Point mutations in a nanobody directed at a Toprim domain-containing protein

The target is a Toprim domain-containing protein from Candidatus Woesearchaeota: MSKELEELEDWVSKLRDSEKLIIVEGKKDKIALEKLGIRNIRTLKNPLYKEVEEIAALCKEVVILTDLDKEGKQLYGKIKKDLAKNGVKVDNRFREFLFKNTKLRQIEGICTYLNKI

The starting binder is a nanobody (VHH): QVQLQESGGGLVQPGGSLRLSCAASGFTFSTVVMRWYRQAPGEEREFVAFINKAGDDTNYADSVKGRFTISRDNGKNTLYLQMNSLKPEDTAVYFCVAYGPGAKKSWGQGTQVTVSS

This is the structural model for those sequences.
Amino acid sequence: MSKELEELEDWVSKLRDSEKLIIVEGKKDKIALEKLGIRNIRTLKNPLYKEVEEIAALCKEVVILTDLDKEGKQLYGKIKKDLAKNGVKVDNRFREFLFKNTKLRQIEGICTYLNKI
Amino acid sequence: QVQLQESGGGLVQPGGSLRLSCAASGFTFSTVVMRWYRQAPGEEREFVAFINKAGDDTNYADSVKGRFTISRDNGKNTLYLQMNSLKPEDTAVYFCVAYGPGAKKSWGQGTQVTVSS
């Protein structure tokens, strides 16, 4: 098992065990993470301001796993700002790990990515 | 109709204490999470504290950790904020906010806290 594979599998295990609410862009992202045994995943719905308020009604802290490309970074910034205004903390460690330690940029591709490394 | 009424504000010297109350009516208080916010003149409202439905899980803005304590009494439909070691930068109008399906994002009228020597 490669070092990268070991580290990413550890990341998967830690995310699964955290039981934090995880925000993704769409159903394909959710399905991909669920195949890895990760639960408590919410897809973003429009309008965004209502979605943020619904998240705020559920919890004090979330993990955001929007895609790591240009558009996903913009969405992350908007959601993080709106969540902060509603008193929801963002745990960014899981997102930053992917950005720093992998070439994965589309969350829906995580299972295929794991098979290639 | 959802109604939130804050009280307990006033003028206090630096290092002093105040206890804010928020009386809730028009919804099932025990089924919603609650937050306190504050707004200084010319600034946006900022998150202060969070409490879950049962009252056993809380979170605070870094600026108030260790000095403020949020609590709730579901039998009296009342939210509290105990503010200790008050500083001039705590001067603001304080609002309670209900987050939930029946109470969506509902604000109180606010209570003024002024910390000045």

The site on the target comprises the helical residues Glu53, Glu54, Ala56, Ala57, Ala84, Lys85 and Asn86, together with the loop residues Cys59, Lys60, Gly87, Val88 and Lys89. It thus combines small side chains and accessible backbone with both acidic and basic groups. The starting nanobody meets it with all three complementarity-determining regions (CDRs) and part of its framework. Residues are numbered sequentially along each chain, not by an antibody scheme. All structures and changes in binding described here are predictions, and none has been measured. Each mutant is made from, and compared with, the best design so far.

The N59W mutant scores about the same as the starting design and is not carried forward. In CDR2, binder Asn59 rests against target Lys60, and the larger tryptophan also reaches Gly87, Val88 and Lys89. Binder Lys65 no longer lies near the like-charged target Lys89, but the backbone hydrogen bond from binder Thr58 to target Lys60 disappears. These gains and losses may cancel.

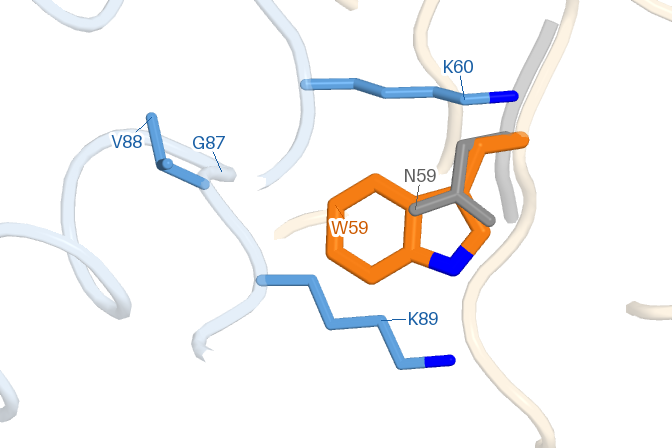
N59W is shown with the old side chain in gray, the new one in orange, and target Lys60, Gly87, Val88 and Lys89 in blue. Dashes in these pictures mark polar contacts in a single prediction; the text goes by what most predictions agree on, which may be fewer bonds.

Y99W, in CDR3, makes the nanobody far less likely to bind, by the model. The tyrosine lies against target Ala56, Ala57 and Asn86 and hydrogen-bonds to Asn86. With tryptophan, the binder cannot be placed reliably. The indole is still aromatic, but its extra bulk and missing hydroxyl may spoil the fit.

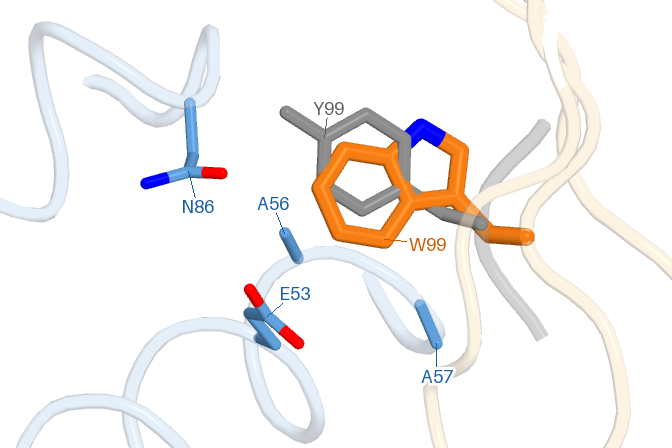
Y99W is shown with target Glu53, Ala56, Ala57 and Asn86.

K105R is expected to hurt binding severely. This CDR3 lysine touches target Glu53 and hydrogen-bonds to Asn86, whereas the arginine mutant yields no dependable complex. Since the positive charge is retained, the size or hydrogen-bonding geometry of the end group probably matters.

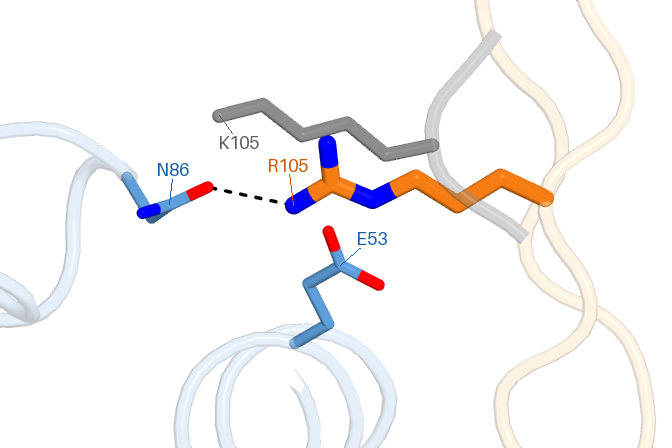
K105R appears beside target Glu53 and Asn86.

The D57A mutant is far inferior by the score. Binder Asp57, in CDR2, sits against target Lys60 and forms a salt bridge with it. Alanine cannot supply that charge pairing, which may be why the model no longer settles on a binding mode.

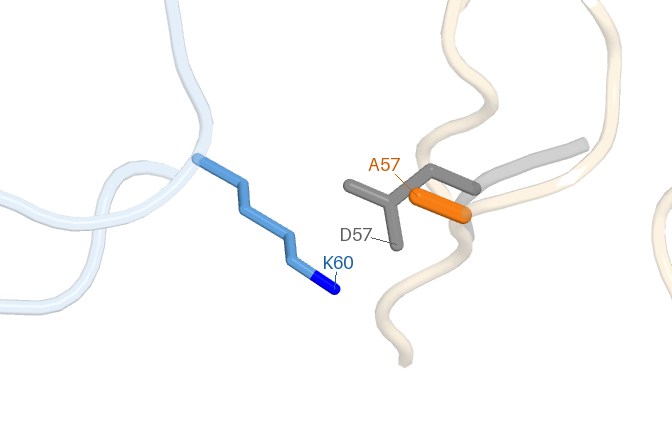
D57A is drawn with target Lys60.

With Y99M, the model finds binding much less likely. Methionine is hydrophobic, but it lacks both the flat ring and the hydroxyl of the tyrosine that meets target Ala56, Ala57 and Asn86. The resulting complex is uncertain, suggesting that hydrophobicity alone is insufficient here.

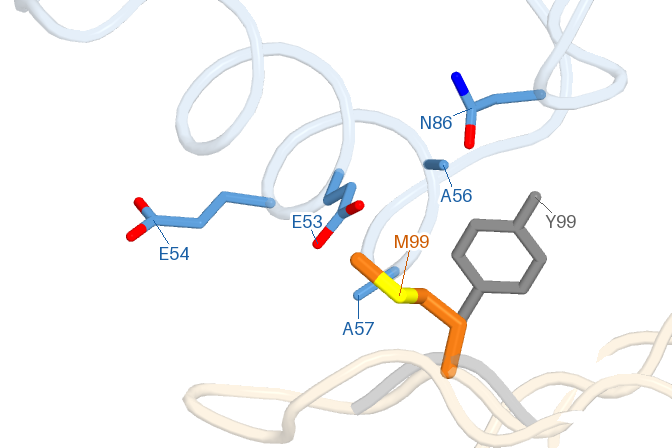
Y99M is laid onto the earlier design's pose, with target Glu53, Glu54, Ala56, Ala57 and Asn86.

F50D is expected to hurt greatly. The CDR2 phenylalanine presses against target Cys59 and Lys60, and the mutant has no well-defined position on the target. Although aspartate could in principle pair with the lysine, it apparently cannot stand in for the nonpolar ring.

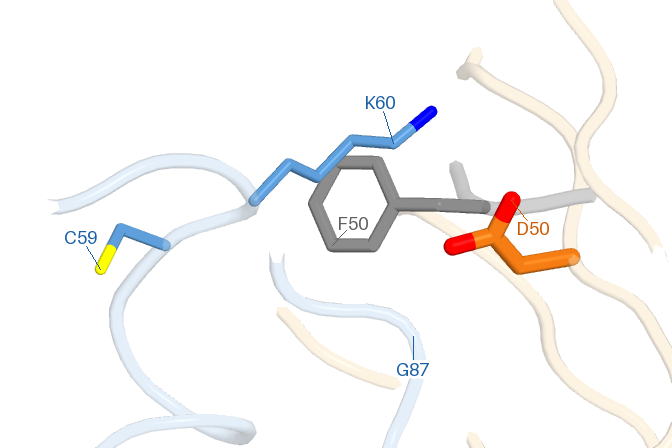
F50D is shown near target Cys59, Lys60 and Gly87.

By the score, R35Y is far inferior to the starting design. Binder Arg35, in CDR1, hydrogen-bonds to the backbone of target Ala56, Cys59, Asn86 and Gly87, linking the two segments of the site. Arginine suits exposed backbone carbonyls because it donates hydrogen bonds in several directions. A tyrosine hydroxyl presumably cannot do the same job, and no trustworthy arrangement emerges.

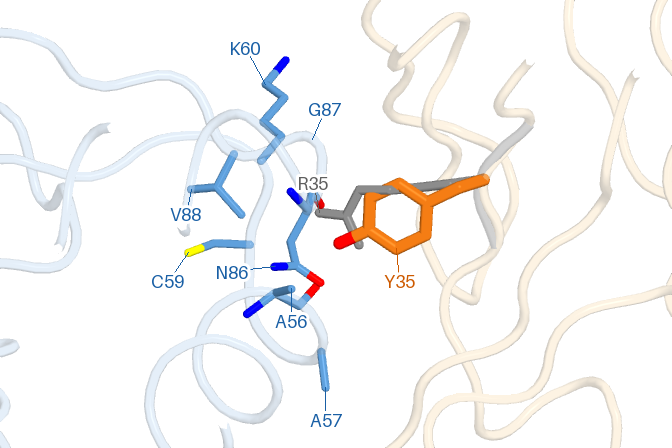
R35Y is superimposed on the earlier design's pose, with target Ala56, Ala57, Cys59, Lys60, Asn86, Gly87 and Val88.

The Y99R mutant is much less likely to bind, according to the model. It offers no reliable contacts to compare with those of the tyrosine. Arginine could hydrogen-bond to target Asn86, but a flexible, charged chain is plausibly a poor cover for the methyl groups of Ala56 and Ala57.

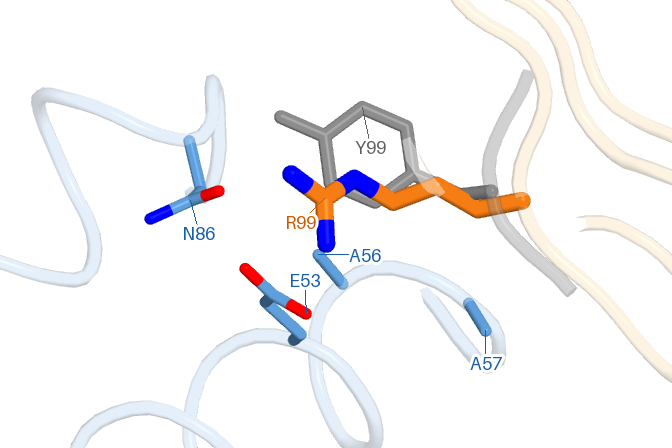
Y99R is laid onto the earlier design's pose, with target Glu53, Ala56, Ala57 and Asn86.

F50W gives a design that is greatly inferior by the score. An aromatic ring remains available for target Cys59 and Lys60, yet the binder's placement becomes doubtful. The space that holds phenylalanine may be too tight for an indole.

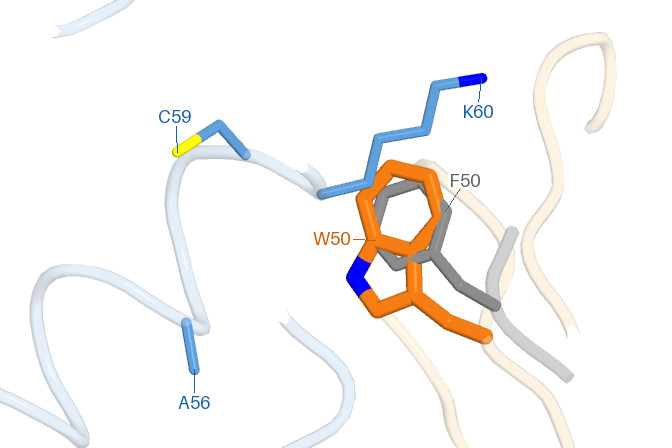
F50W appears with target Ala56, Cys59 and Lys60.

Y99I is expected to hurt binding badly. Branched isoleucine has no polar group for target Asn86 and no flat face for Ala56 and Ala57, and the model finds no convincing complex. Taken with tryptophan, methionine and arginine, this suggests that the position needs tyrosine's particular combination of shape and hydrogen bonding.

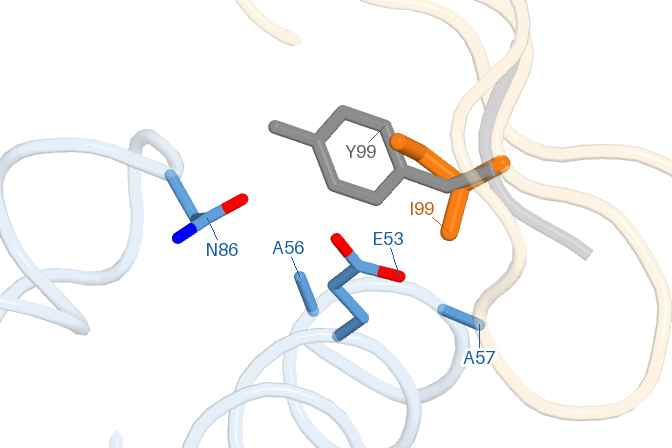
Y99I is overlaid on the earlier design's pose, with target Glu53, Ala56, Ala57 and Asn86.

The model rates the T58I mutant as far less likely to bind. Binder Thr58, in CDR2, hydrogen-bonds to target Lys60 through its own backbone, which isoleucine also possesses. The contacts therefore do not explain why this mutant cannot be positioned with confidence.

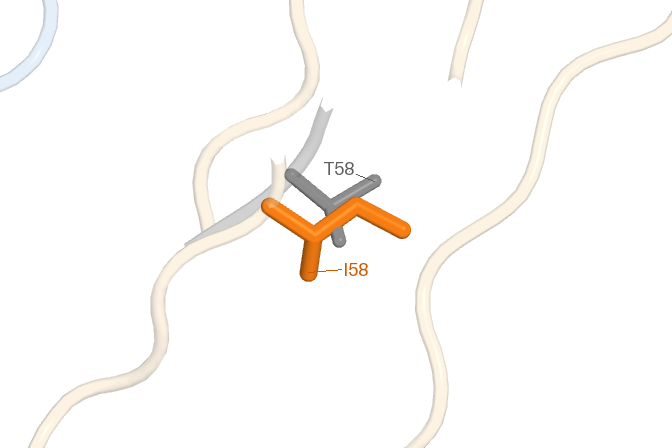
T58I is shown with no target residue close enough to be drawn.

F50L is much inferior by the score. Leucine preserves the nonpolar character of the side chain facing target Cys59 and Lys60, but the predicted complex is unreliable. Together with aspartate and tryptophan, it points to a need for a flat ring of about phenylalanine's size.

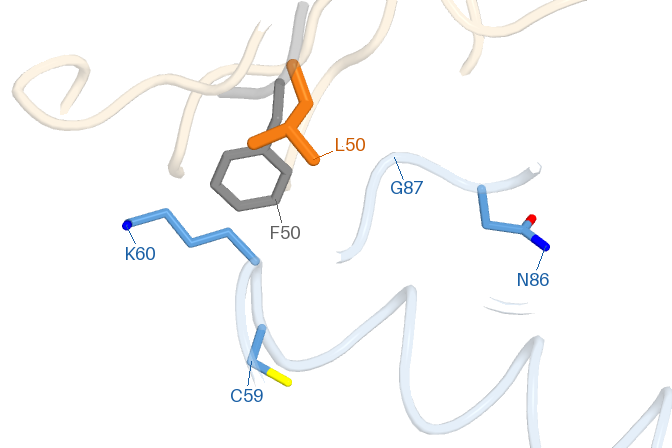
F50L is drawn with target Cys59, Lys60, Asn86 and Gly87.

N59L is expected to help binding, and this mutant becomes the best design so far. Leucine keeps the asparagine's contact with target Lys60 and adds one with Lys89, plausibly along the hydrocarbon parts of these lysines. Binder Lys65 also ceases to sit near target Lys89. Tryptophan brought both changes without a net benefit, but it lost the backbone hydrogen bond of binder Thr58, which leucine preserves. A moderate nonpolar side chain may therefore add packing without disturbing its neighbor.

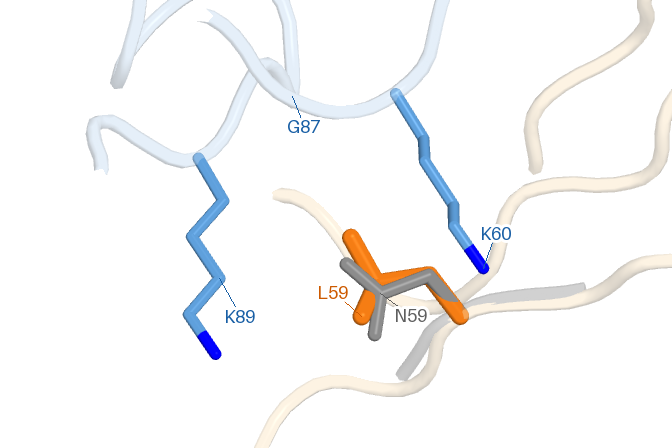
N59L is shown with target Lys60, Gly87 and Lys89.

R35Q, made on the N59L background, leaves the nanobody far less likely to bind, by the model. In that background, binder Arg35 still bonds to the backbone of target Ala56, Cys59, Asn86 and Gly87. Glutamine can donate hydrogen bonds, but it is neutral and probably too short to span these residues, and the binding mode becomes uncertain.

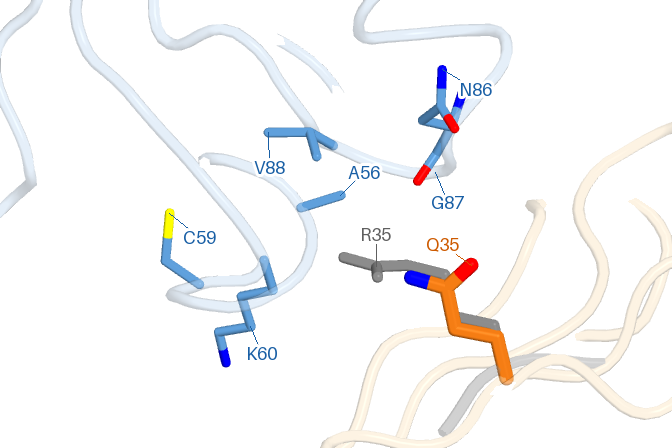
R35Q is laid onto the earlier design's pose, with target Ala56, Cys59, Lys60, Asn86, Gly87 and Val88.

The V33S mutant is far inferior, by the score, to the best design so far. Binder Val33, in CDR1, makes a nonpolar contact with target Ala57. Serine is smaller and polar, so loss of that packing may account for the lack of a credible complex.

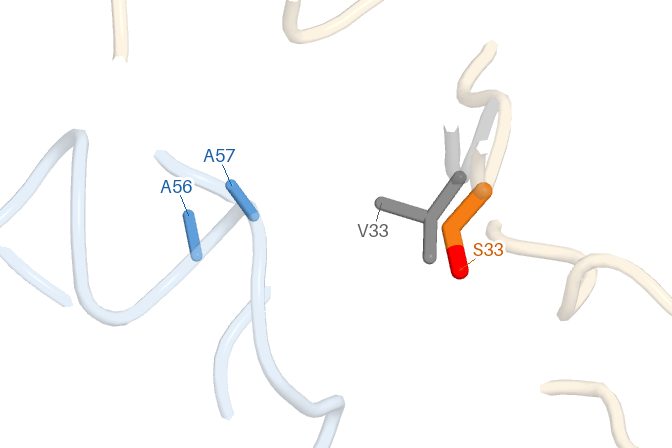
V33S appears beside target Ala56 and Ala57.

R35N is expected to hurt binding severely. Asparagine offers the same amide as glutamine on an even shorter chain, so it seems unlikely to reach the target backbone on both sides of the site as arginine does. The model cannot assign the mutant a firm orientation.

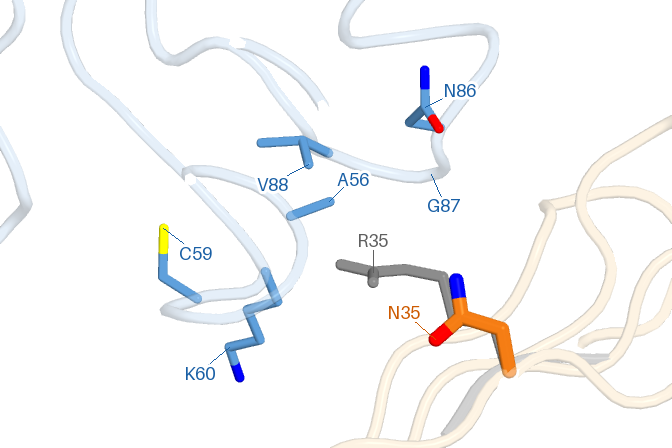
R35N is superimposed on the earlier design's pose, with target Ala56, Cys59, Lys60, Asn86, Gly87 and Val88.

With V33D, binding is much less likely, by the model. A carboxylate replaces the hydrocarbon that touched target Ala57, and no reliable interface is obtained. As with serine, the likely difficulty is a polar group facing a methyl group with which it cannot hydrogen-bond.

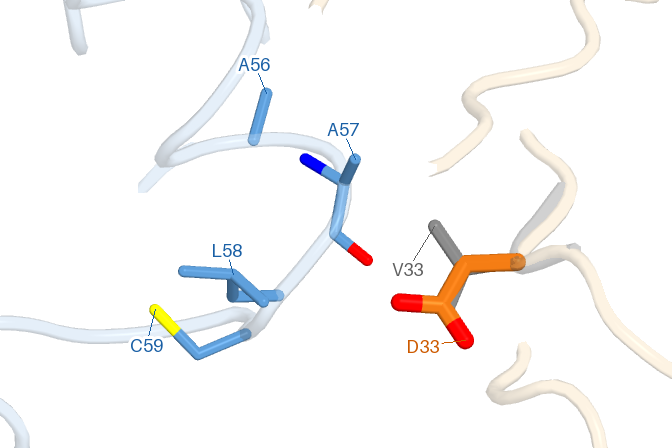
V33D is overlaid on the earlier design's pose, with target Ala56, Ala57, Leu58 and Cys59.

The score marks R35L as greatly inferior. Leucine might mimic the arginine's packing against target Ala56 and Gly87, but its side chain forms no hydrogen bonds, and its complex is poorly determined. The aromatic, amide and aliphatic replacements together imply that arginine's combination of reach, charge and donor groups is what suits this position.

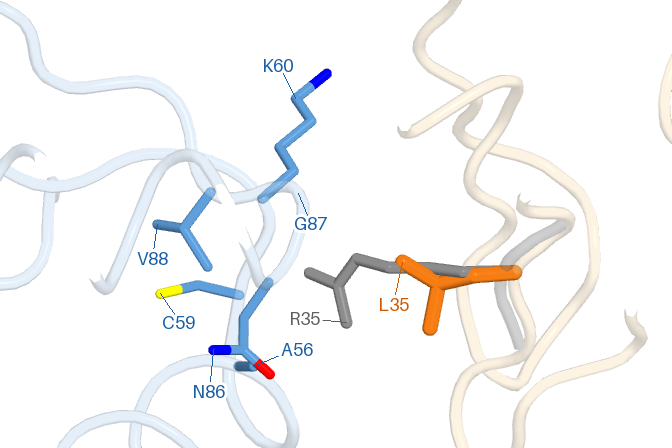
R35L is laid onto the earlier design's pose, with target Ala56, Cys59, Lys60, Asn86, Gly87 and Val88.

G100R makes the nanobody more likely to bind, by the model, and is kept alongside N59L. Whether glycine or arginine, this CDR3 residue only grazes target Ala57, and the contacts change elsewhere. Binder Pro101 now rests on target Ala57, while binder Gly102 and Lys105 gain backbone hydrogen bonds to target Glu54 and Glu53, respectively. In exchange, binder Ala103 loses contact with target Glu54, and binder Tyr37 loses its hydrogen bond to the backbone of target Gly87. Replacing a flexible glycine may favor a loop shape that fits the helix, and the added positive charge may suit the nearby glutamates, although Arg100 forms no salt bridge with them.

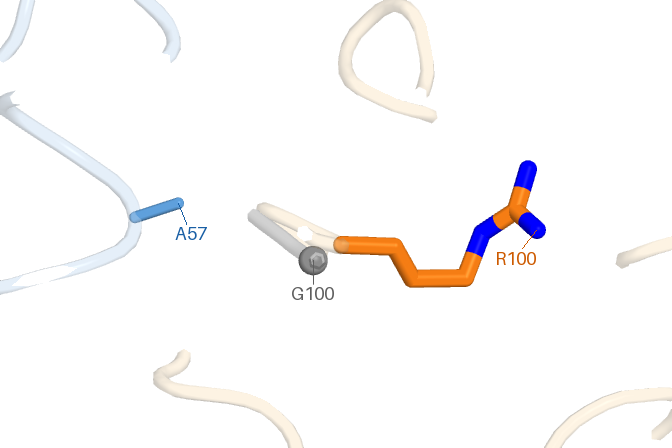
G100R is drawn with target Ala57.

The best design overall is N59L/G100R, which is far superior to the start by the score and has a confidently predicted interface: QVQLQESGGGLVQPGGSLRLSCAASGFTFSTVVMRWYRQAPGEEREFVAFINKAGDDTLYADSVKGRFTISRDNGKNTLYLQMNSLKPEDTAVYFCVAYRPGAKKSWGQGTQVTVSS

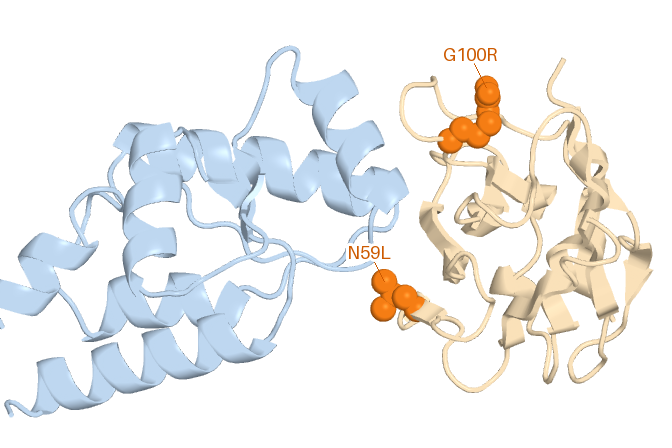
The whole N59L/G100R complex is shown with the target in pale blue, the binder in pale orange, and the side chains that differ from the start as orange spheres.

For this target, the predictions favor a binder with arginine at position 35 to bridge the target backbone, and tyrosine at 99 to cover target Ala56 and Ala57 while bonding to Asn86. They also favor a small hydrophobic residue, valine, at 33 against target Ala57, and lysine at 105, which in the final design forms a salt bridge with target Glu53 and a hydrogen bond with Asn86. Around target Lys60, the preferred binder residues are Phe50 for packing, Asp57 for charge pairing and Thr58, whose side-chain role is unexplained. Framework Tyr37 and Phe47 also contact the site, but their importance is untested.

The predicted gains come from a medium-sized nonpolar side chain at binder position 59, touching target Lys60 and Lys89, and from arginine in place of glycine at 100, which appears to act through the surrounding loop. The predictions disfavor polar residues at 33, removal of the acid at 57, isoleucine at 58, and every replacement tried at 35, 50 and 99. Even swaps that look conservative, such as K105R, F50W and Y99W, are expected to hurt greatly, which suggests that this site selects for side-chain shape as well as chemical class.